Client: My target is the curli assembly protein CsgC from Hymenobacter, possibly just one domain: MKRVPLVLAALLAQPGGAFVQVPVPPCQARLELTQHDQLLTVAGHCRSTAPAPAHYRYQLLVTRQSRAGRSQNSQGGEFMLLPNQDLVLSQVRVSALAHDEYQAKLLIFDLQGQIVARDSAGQGTAMH

My starting nanobody is: EVQLVESGGGLVQAGGSLRLSCVASGITDNLLVAAWYRQPPGNERDWVATIVDGRPSYADSVKGRFTVSRDNAKNTLYLQMNSLEPEDTATYYCWDIFDDIWGQGTLVTVSS

Computed backbone of the complex, before any changes:
């Protein structure tokens, strides 16, 4: 049983019908996937929802499963996010063949190393 | 199917040490981004440590006492816990963040 301060009133139902408010994350992670011809571009975005500047780390991860095997792409770094800023962190480009499967994760960490935001996306024939 | 199995929990006296293991089976990306969390009895799951491409990070409450590490050849994540205190009593969970898979947990009880 816990008390949650009322901050930007996010309401969630729990088993038993009670509402619980959860903390609003300081930023919103978003993956943008665009495919052109045989190229899939995966871009990581982070938008501030906090009133003050803050420093973070990010990791953009993309795996590709093909008939030939599995490959991994990983990019990361530190960044500062200003209030109301929507920042493009980085991009990963991979071949987009018809039978390939992709998974992408964007993870945002505070400087201590705790995850504060994430997004994920998948694409490929295994999506049926 | 990817599965995480934690082990190494048990009963230990304050000041003692334990080493937890998290073995990943099935297809995994060598735990590229992984974490340890713990859930004290009657409380929420708390962050303990994260490892990202070999770089560890720790919650303030465990910094200097706990060490996270990874053995890529064995697909295993470790948590070395030293100078244990009664407030470290919790169920410890391994999280494969990339695959979004949690282990079932291992109980650590620290007696005074």
């Amino acid at each position: 049983m816990k008390r949650v301060p009322l901050v930007l009133a996010a309401l969630l139902a729990q088993p038993g019908g009670a509402f619980v408010q959860v903390p609003v994350p300081p930023c919103q992670a978003r993956l943008e996937l665009t495919q052109h011809d045989q190229l899939l571009t995966v871009a990581g975005h982070c938008r501030s929802t906090a009133p003050a500047p803050a420093h973070y780390r990010y990791q953009l991860l993309v795996t590709r499963q093909s008939r030939a095997g599995r490959s991994q792409n990983s990019q990361g770094g530190e960044f500062m996010l200003l209030p109301n800023q929507d920042l493009v962190l980085s991009q990963v480009r991979v071949s987009a063949l018809a039978h390939d499967e992709y998974q992408a994760k964007l993870l945002i960490f505070d400087l201590q190393g705790q995850i504060v935001a994430r997004d994920s996306a998948g694409q490929g024939t295994a999506m049926h | 199917e990817v599965q995480l199995v934690e082990s190494g929990g048990g009963l230990v006296q304050a000041g003692g040490s334990l080493r937890l293991s998290c073995v990943a089976s099935g297809i995994t990306d060598n735990l590229l981004v992984a974490a340890w969390y713990r859930q004290p009895p009657g409380n929420e799951r708390d962050w303990v440590a994260t490892i990202v491409d070999g770089r560890p990070s720790y919650a303030d409450s465990v910094k200097g006492r706990f060490t996270v590490s990874r053995d890529n050849a064995k697909n295993t994540l470790y948590l070395q816990m030293n100078s244990l205190e009664p407030e470290d009593t919790a169920t410890y969970y391994c999280w494969d963040i990339f695959d979004d898979i949690w282990g079932q947990g291992t109980l650590v009880t620290v007696s005074s």

How does it sit?

Consultant: Every structure and binding effect here is computed, not measured. Numbering runs sequentially along each chain, without an antibody scheme.

The nanobody covers several strands and a loop. In its CDR3, Phe98 lies against target Leu61, Thr63, Gln103 and Lys105, with a backbone hydrogen bond to Lys105. Ile97 meets target Leu107 and Ile115, Trp95 meets Ile115 and Arg118, and Asp100 forms a salt bridge with Arg118.

In CDR1, Asp29 pairs with target Arg70, and Val33 touches Leu61 and Leu107. In CDR2, Thr50 hydrogen-bonds to target Gly113's backbone, Val52 contacts Gln59 and Phe109, and Asp53 hydrogen-bonds to Gln59 and Ser74. Framework Trp47 and Asp60 engage the target loop around Gln112.

Client: Taking that as the reference, how's binding affected by the binder swap Thr28Ile?

Consultant: Negatively, in the prediction. Either side chain at this CDR1 position only grazes target Arg70. Elsewhere, binder Asp60 loses its hydrogen bond to Gln112, but the local contacts don't explain the decline.

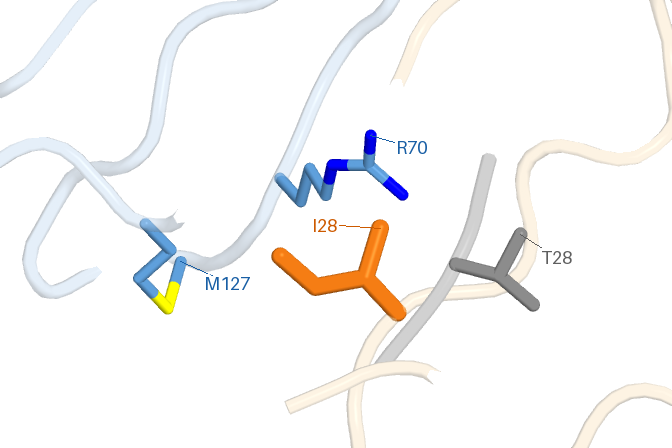
Thr28Ile near target Arg70 and Met127, with the old binder overlaid on the new pose, the old side chain gray, the new orange and target residues blue. Each close-up shows one of several predicted models, with close polar atoms joined by dashes; some don't hold up in repeat predictions, and the text doesn't count them.

Client: How does binding shift, if at all, with Asp53Lys + Asp99Glu?

Consultant: It's predicted to shift upward, making this the reference. Lys53 keeps the hydrogen bond to target Ser74 but drops the one to Gln59. In CDR3, Asp99 hardly reaches target Arg70, whereas the longer glutamate forms a salt bridge. That may help, though neither swap can be credited separately.

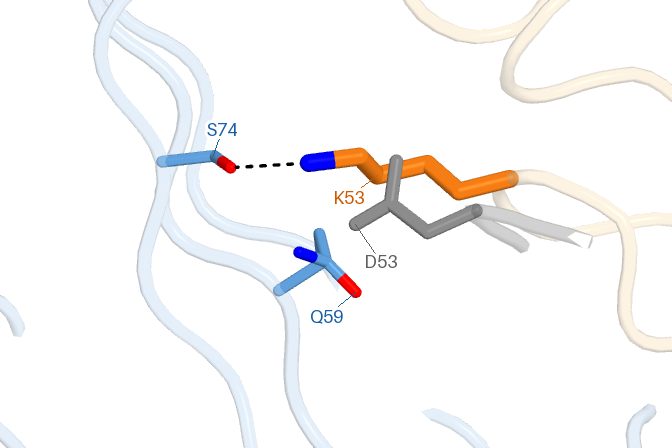
Asp53Lys with target Gln59 and Ser74.

Client: Your verdict on Asp29Phe: a help, a hindrance, or neither?

Consultant: Neither, as modelled. In this reference, Asp29 has no consistent target contact to lose. Phenylalanine finds none either, although the pose moves. We keep aspartate.

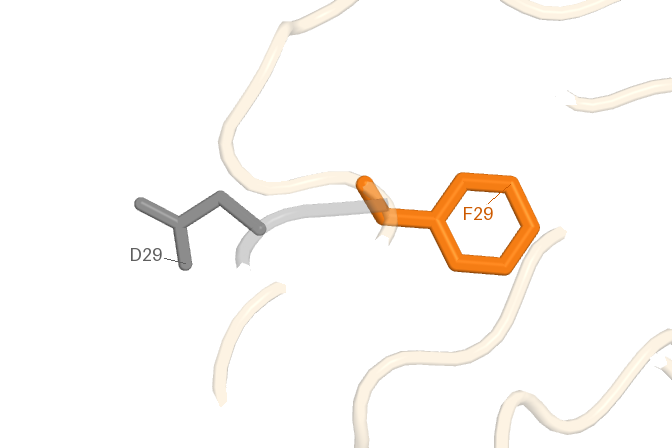
Asp29Phe, with no target residue close enough to draw.

Client: Help me understand the effect of Thr28Ile + Asp29Phe on recognition.

Consultant: Predicted recognition looks essentially the same. Phe29 now rests against target Thr63 and Arg70, but position 28 loses its faint touch on Arg70, and binder Ser57 leaves Gly113. Gains and losses may cancel, and the reference stays.

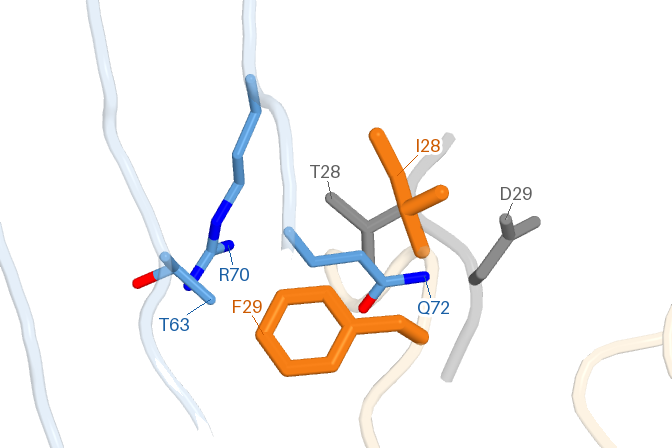
Thr28Ile + Asp29Phe with target Thr63, Arg70 and Gln72.

Client: Rate Thr28Ile alone on this reference: helps, hurts, or neutral?

Consultant: Neutral, by prediction. Isoleucine settles against target Arg70, which threonine only brushes, but that extra contact apparently adds too little. Thr28 stays.

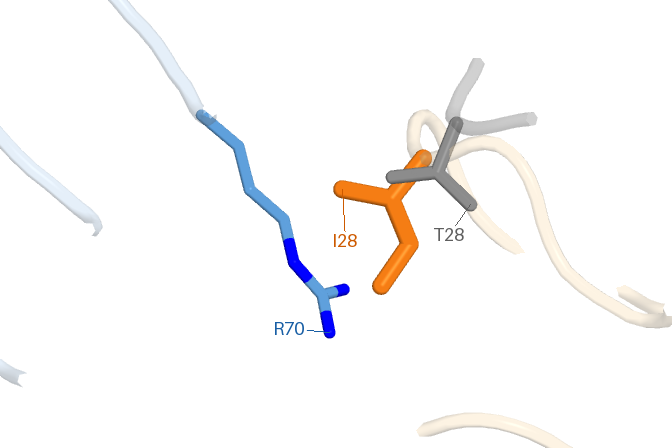
Thr28Ile with target Arg70.

Client: How's binding affected by Thr28Ile + Lys53Leu?

Consultant: It isn't, really, in the model. Ile28 loses touch with target Arg70. Leu53 gives up lysine's hydrogen bond to Ser74 and only skims Gln59, Leu61 and Ser74, suggesting that bond is dispensable. Neither swap carries forward.

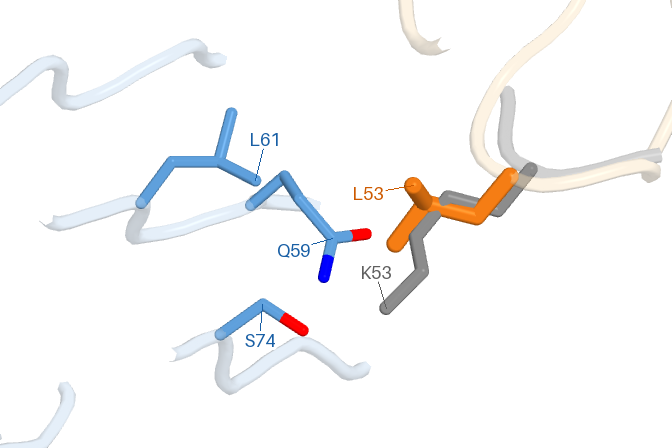
Lys53Leu with target Gln59, Leu61 and Ser74.

Client: Can you tell me how binding shifts with Trp95Glu + Phe98Ala?

Consultant: It's expected to shift downward. Glu95 trades tryptophan's packing against target Ile115 and Arg118 for a salt bridge to Arg118. Ala98 retains only glancing contacts and loses the backbone bond to Lys105. The pose moves, and binder Asp100 gains a salt bridge to Lys105. Charge pairs seem a poor substitute for the rings, though I can't divide the blame.

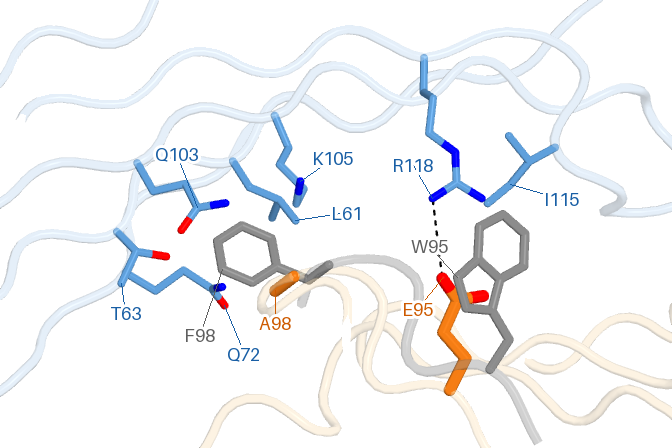
Trp95Glu + Phe98Ala with target Leu61, Thr63, Gln103, Lys105, Ile115 and Arg118.

Client: Is Phe98Trp + Glu99Asp a help, a hindrance, or neither?

Consultant: A predicted hindrance. Trp98 keeps phenylalanine's contacts and adds a hydrogen bond to target Gln103, but the shorter Asp99 loses the Arg70 salt bridge. Binder Ile97 also takes over from Trp95 against target Ile115. The lost bridge or the bulkier ring could be responsible.

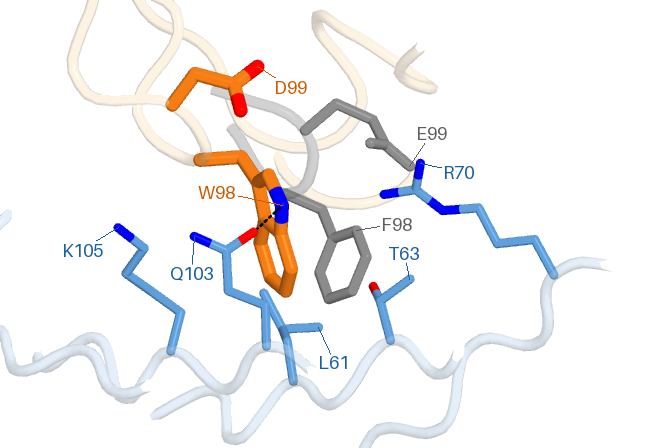
Phe98Trp + Glu99Asp with target Leu61, Thr63, Arg70, Gln103 and Lys105.

Client: I wonder what Thr28Arg + Asp100Glu does to recognition.

Consultant: Predicted recognition suffers badly. Glu100 keeps the salt bridge to target Arg118, adds one to Lys105 and hydrogen-bonds to Ser120. However, Arg28 puts a positive charge beside target Arg70, and the pose changes. Repulsion is plausible, but this variant doesn't isolate it.

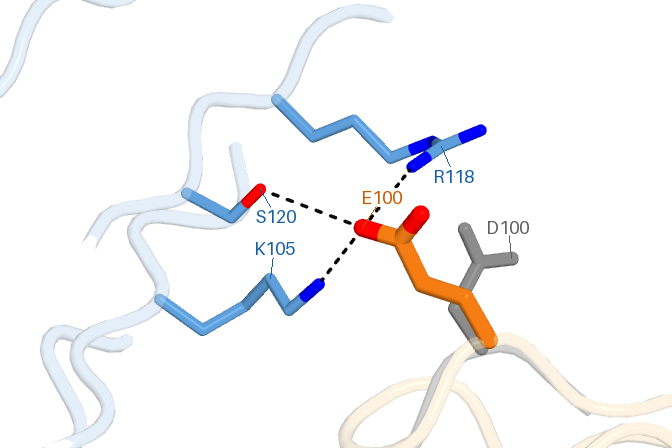
Asp100Glu with target Lys105, Arg118 and Ser120.

Client: How do you rate Thr50Tyr?

Consultant: It hurts predicted binding greatly. Thr50 fits against target Phe109 while hydrogen-bonding to Gly113's backbone. With tyrosine, no reliable binding arrangement emerges, perhaps because the ring is too large for that spot.

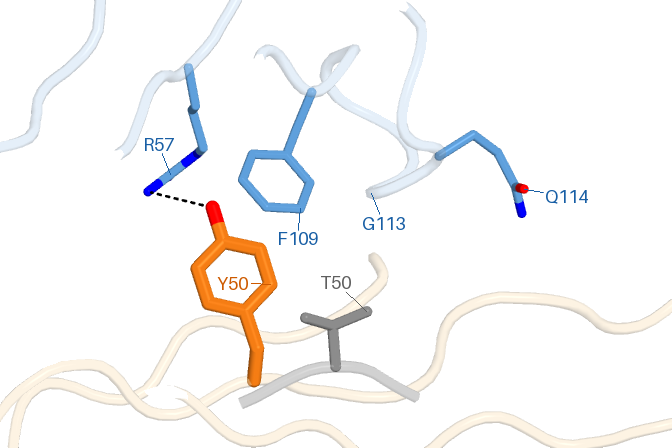
Thr50Tyr with target Arg57, Phe109, Gly113 and Gln114.

Client: How's binding affected by Ile97Leu?

Consultant: Positively, in the prediction, so this becomes the reference. Isoleucine leans on target Leu107, while leucine reaches Phe109 and Ile115. Leucine branches farther from the backbone, which may fit this hydrophobic patch better.

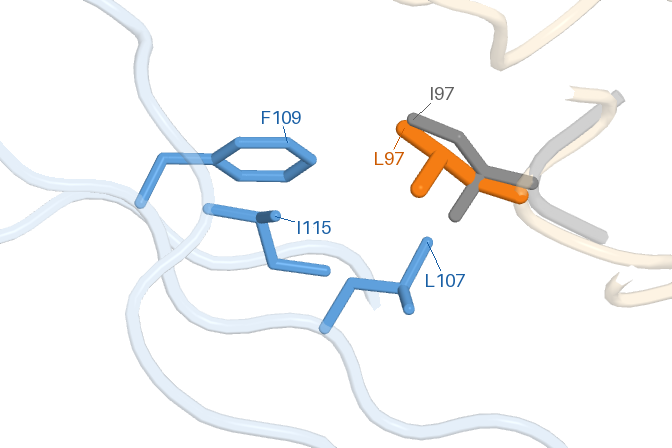
Ile97Leu with target Leu107, Phe109 and Ile115.

Client: On that reference, does binding shift with Asp29Phe?

Consultant: It shifts sharply downward in the model. Here Asp29 again has its salt bridge to target Arg70. Phenylalanine gives that up to lie against Thr63 and Gln72, the pose moves, and binder Thr50 loses contact with Phe109. The swap probably costs more now because there is a charge pair to break.

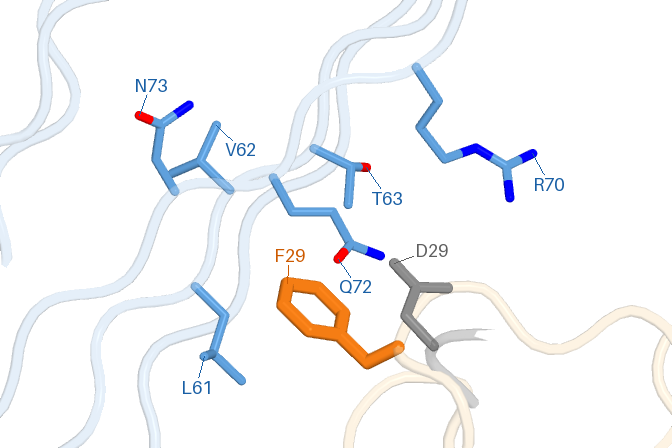
Asp29Phe with target Leu61, Thr63, Arg70 and Gln72.

Client: What's your verdict on Leu97Gln?

Consultant: A major hindrance to predicted binding. Glutamine leaves target Phe109 and Ile115 for Leu61 and Leu107, with a backbone bond to Lys105. The nanobody repositions, and its Phe98 exchanges packing against Gln103 and Lys105 for Arg70. A polar amide seems ill suited to leucine's greasy patch.

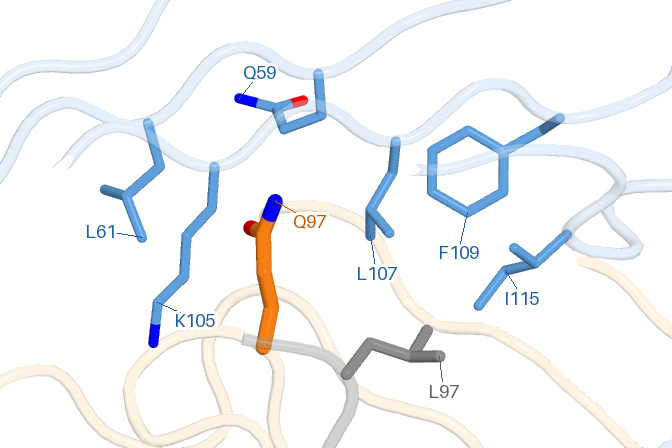
Leu97Gln with target Leu61, Lys105, Leu107, Phe109 and Ile115.

Client: How should I understand recognition with Thr50Ser + Leu97Tyr?

Consultant: It's predicted to suffer severely, with no dependable pose. Both original residues touch target Phe109. Serine lacks threonine's methyl group, and tyrosine is much bulkier than leucine, so either could spoil the fit.

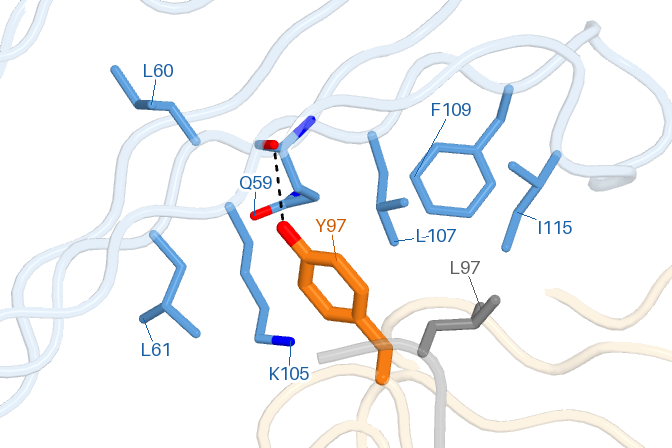
Leu97Tyr with target Leu61, Leu107, Phe109 and Ile115.

Client: Rate Asp29Tyr for me.

Consultant: It hurts substantially, as computed. Tyrosine lies against target Arg70 and Gln72 but cannot replace aspartate's salt bridge, and binder Thr50 again loses Phe109. As with phenylalanine, an uncharged ring seems a poor trade for that charge pair.

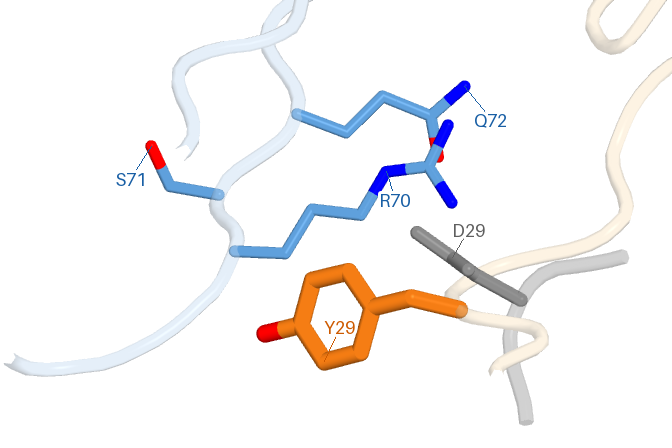
Asp29Tyr with target Arg70, Ser71 and Gln72.

Client: How's binding affected by Lys53Leu alone?

Consultant: Positively, by prediction, and it becomes the reference. The hydrogen bond to target Ser74 goes, and leucine nestles against Gln59. Shedding a positive charge on this arginine-rich face may also help. The earlier neutral variant with Leu53 had isoleucines at 28 and 97, so context seems to matter.

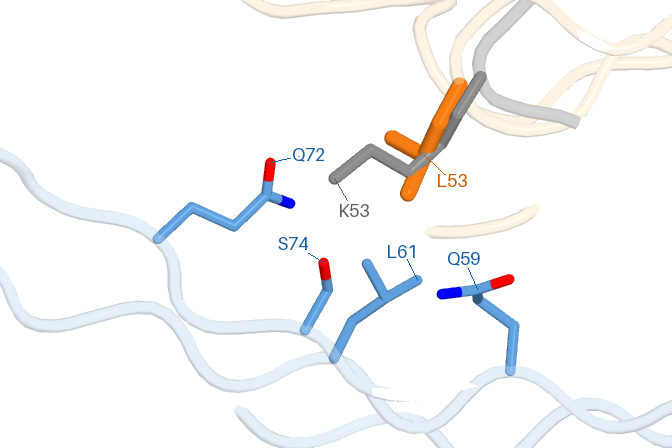
Lys53Leu with target Gln59, Leu61, Gln72 and Ser74.

Client: Which way does binding shift, if at all, with Leu97Ile?

Consultant: Downward, in the model, so leucine stays. Isoleucine returns to target Leu107, leaving Phe109 and Ile115. Binder Leu53 gains Leu61, but Thr50 loses Phe109. This supports the inference that side-chain shape matters at 97.

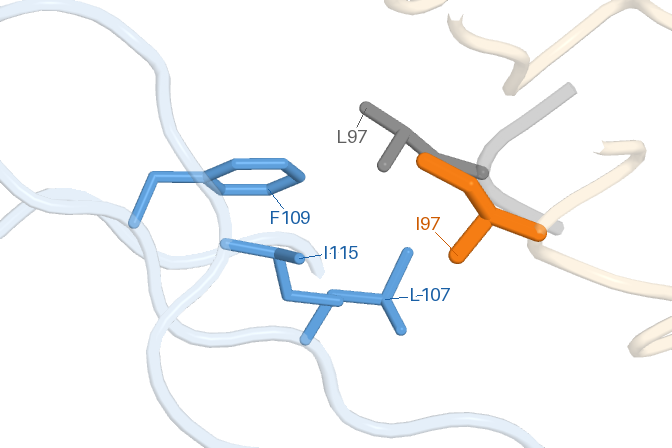
Leu97Ile with target Leu107, Phe109 and Ile115.

Client: Which design comes out best overall?

Consultant: The one carrying Asp53Leu + Ile97Leu + Asp99Glu: EVQLVESGGGLVQAGGSLRLSCVASGITDNLLVAAWYRQPPGNERDWVATIVLGRPSYADSVKGRFTVSRDNAKNTLYLQMNSLEPEDTATYYCWDLFEDIWGQGTLVTVSS

It is predicted to bind far better than the start, with a confidently modelled interface.

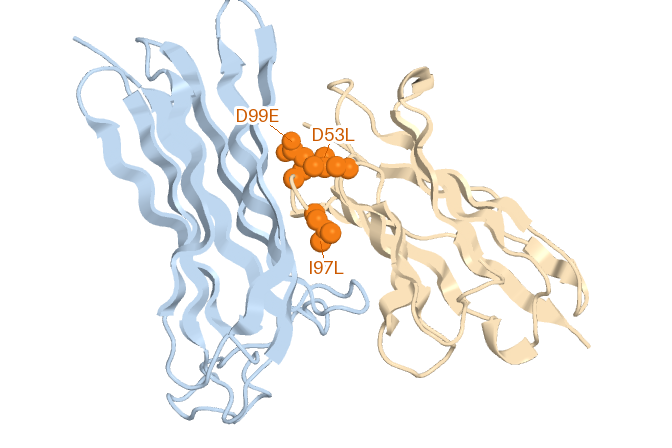
The whole final complex, with the target pale blue, the binder pale orange and side chains that differ from the start as orange spheres.

Client: So what does this target want from a binder?

Consultant: The predictions favor a hydrophobic center bordered by acidic residues. On the binder, that means Leu97 against target Phe109 and Ile115, compact Thr50 at Phe109 and Gly113, and Leu53 against Gln59. They favor keeping the rings of Trp95 and Phe98, although these change only in paired swaps. Trp47, Val33, Val52 and Asp60 also line the interface, but are untested.

Around that center, binder Asp29 and Asp100 pair with target Arg70 and Arg118. Glu99 comes from a beneficial pair of swaps, but its salt bridge is absent from the final model, so its role is uncertain.

The predictions argue against tyrosine at binder position 50, glutamine or isoleucine at 97, and aromatic rings at 29 when aspartate pairs with Arg70. More tentatively, they disfavor a positive charge at 28 and tyrosine at 97. Extra salt bridges or hydrogen bonds bring no predicted gain in the variants that also displace the pose.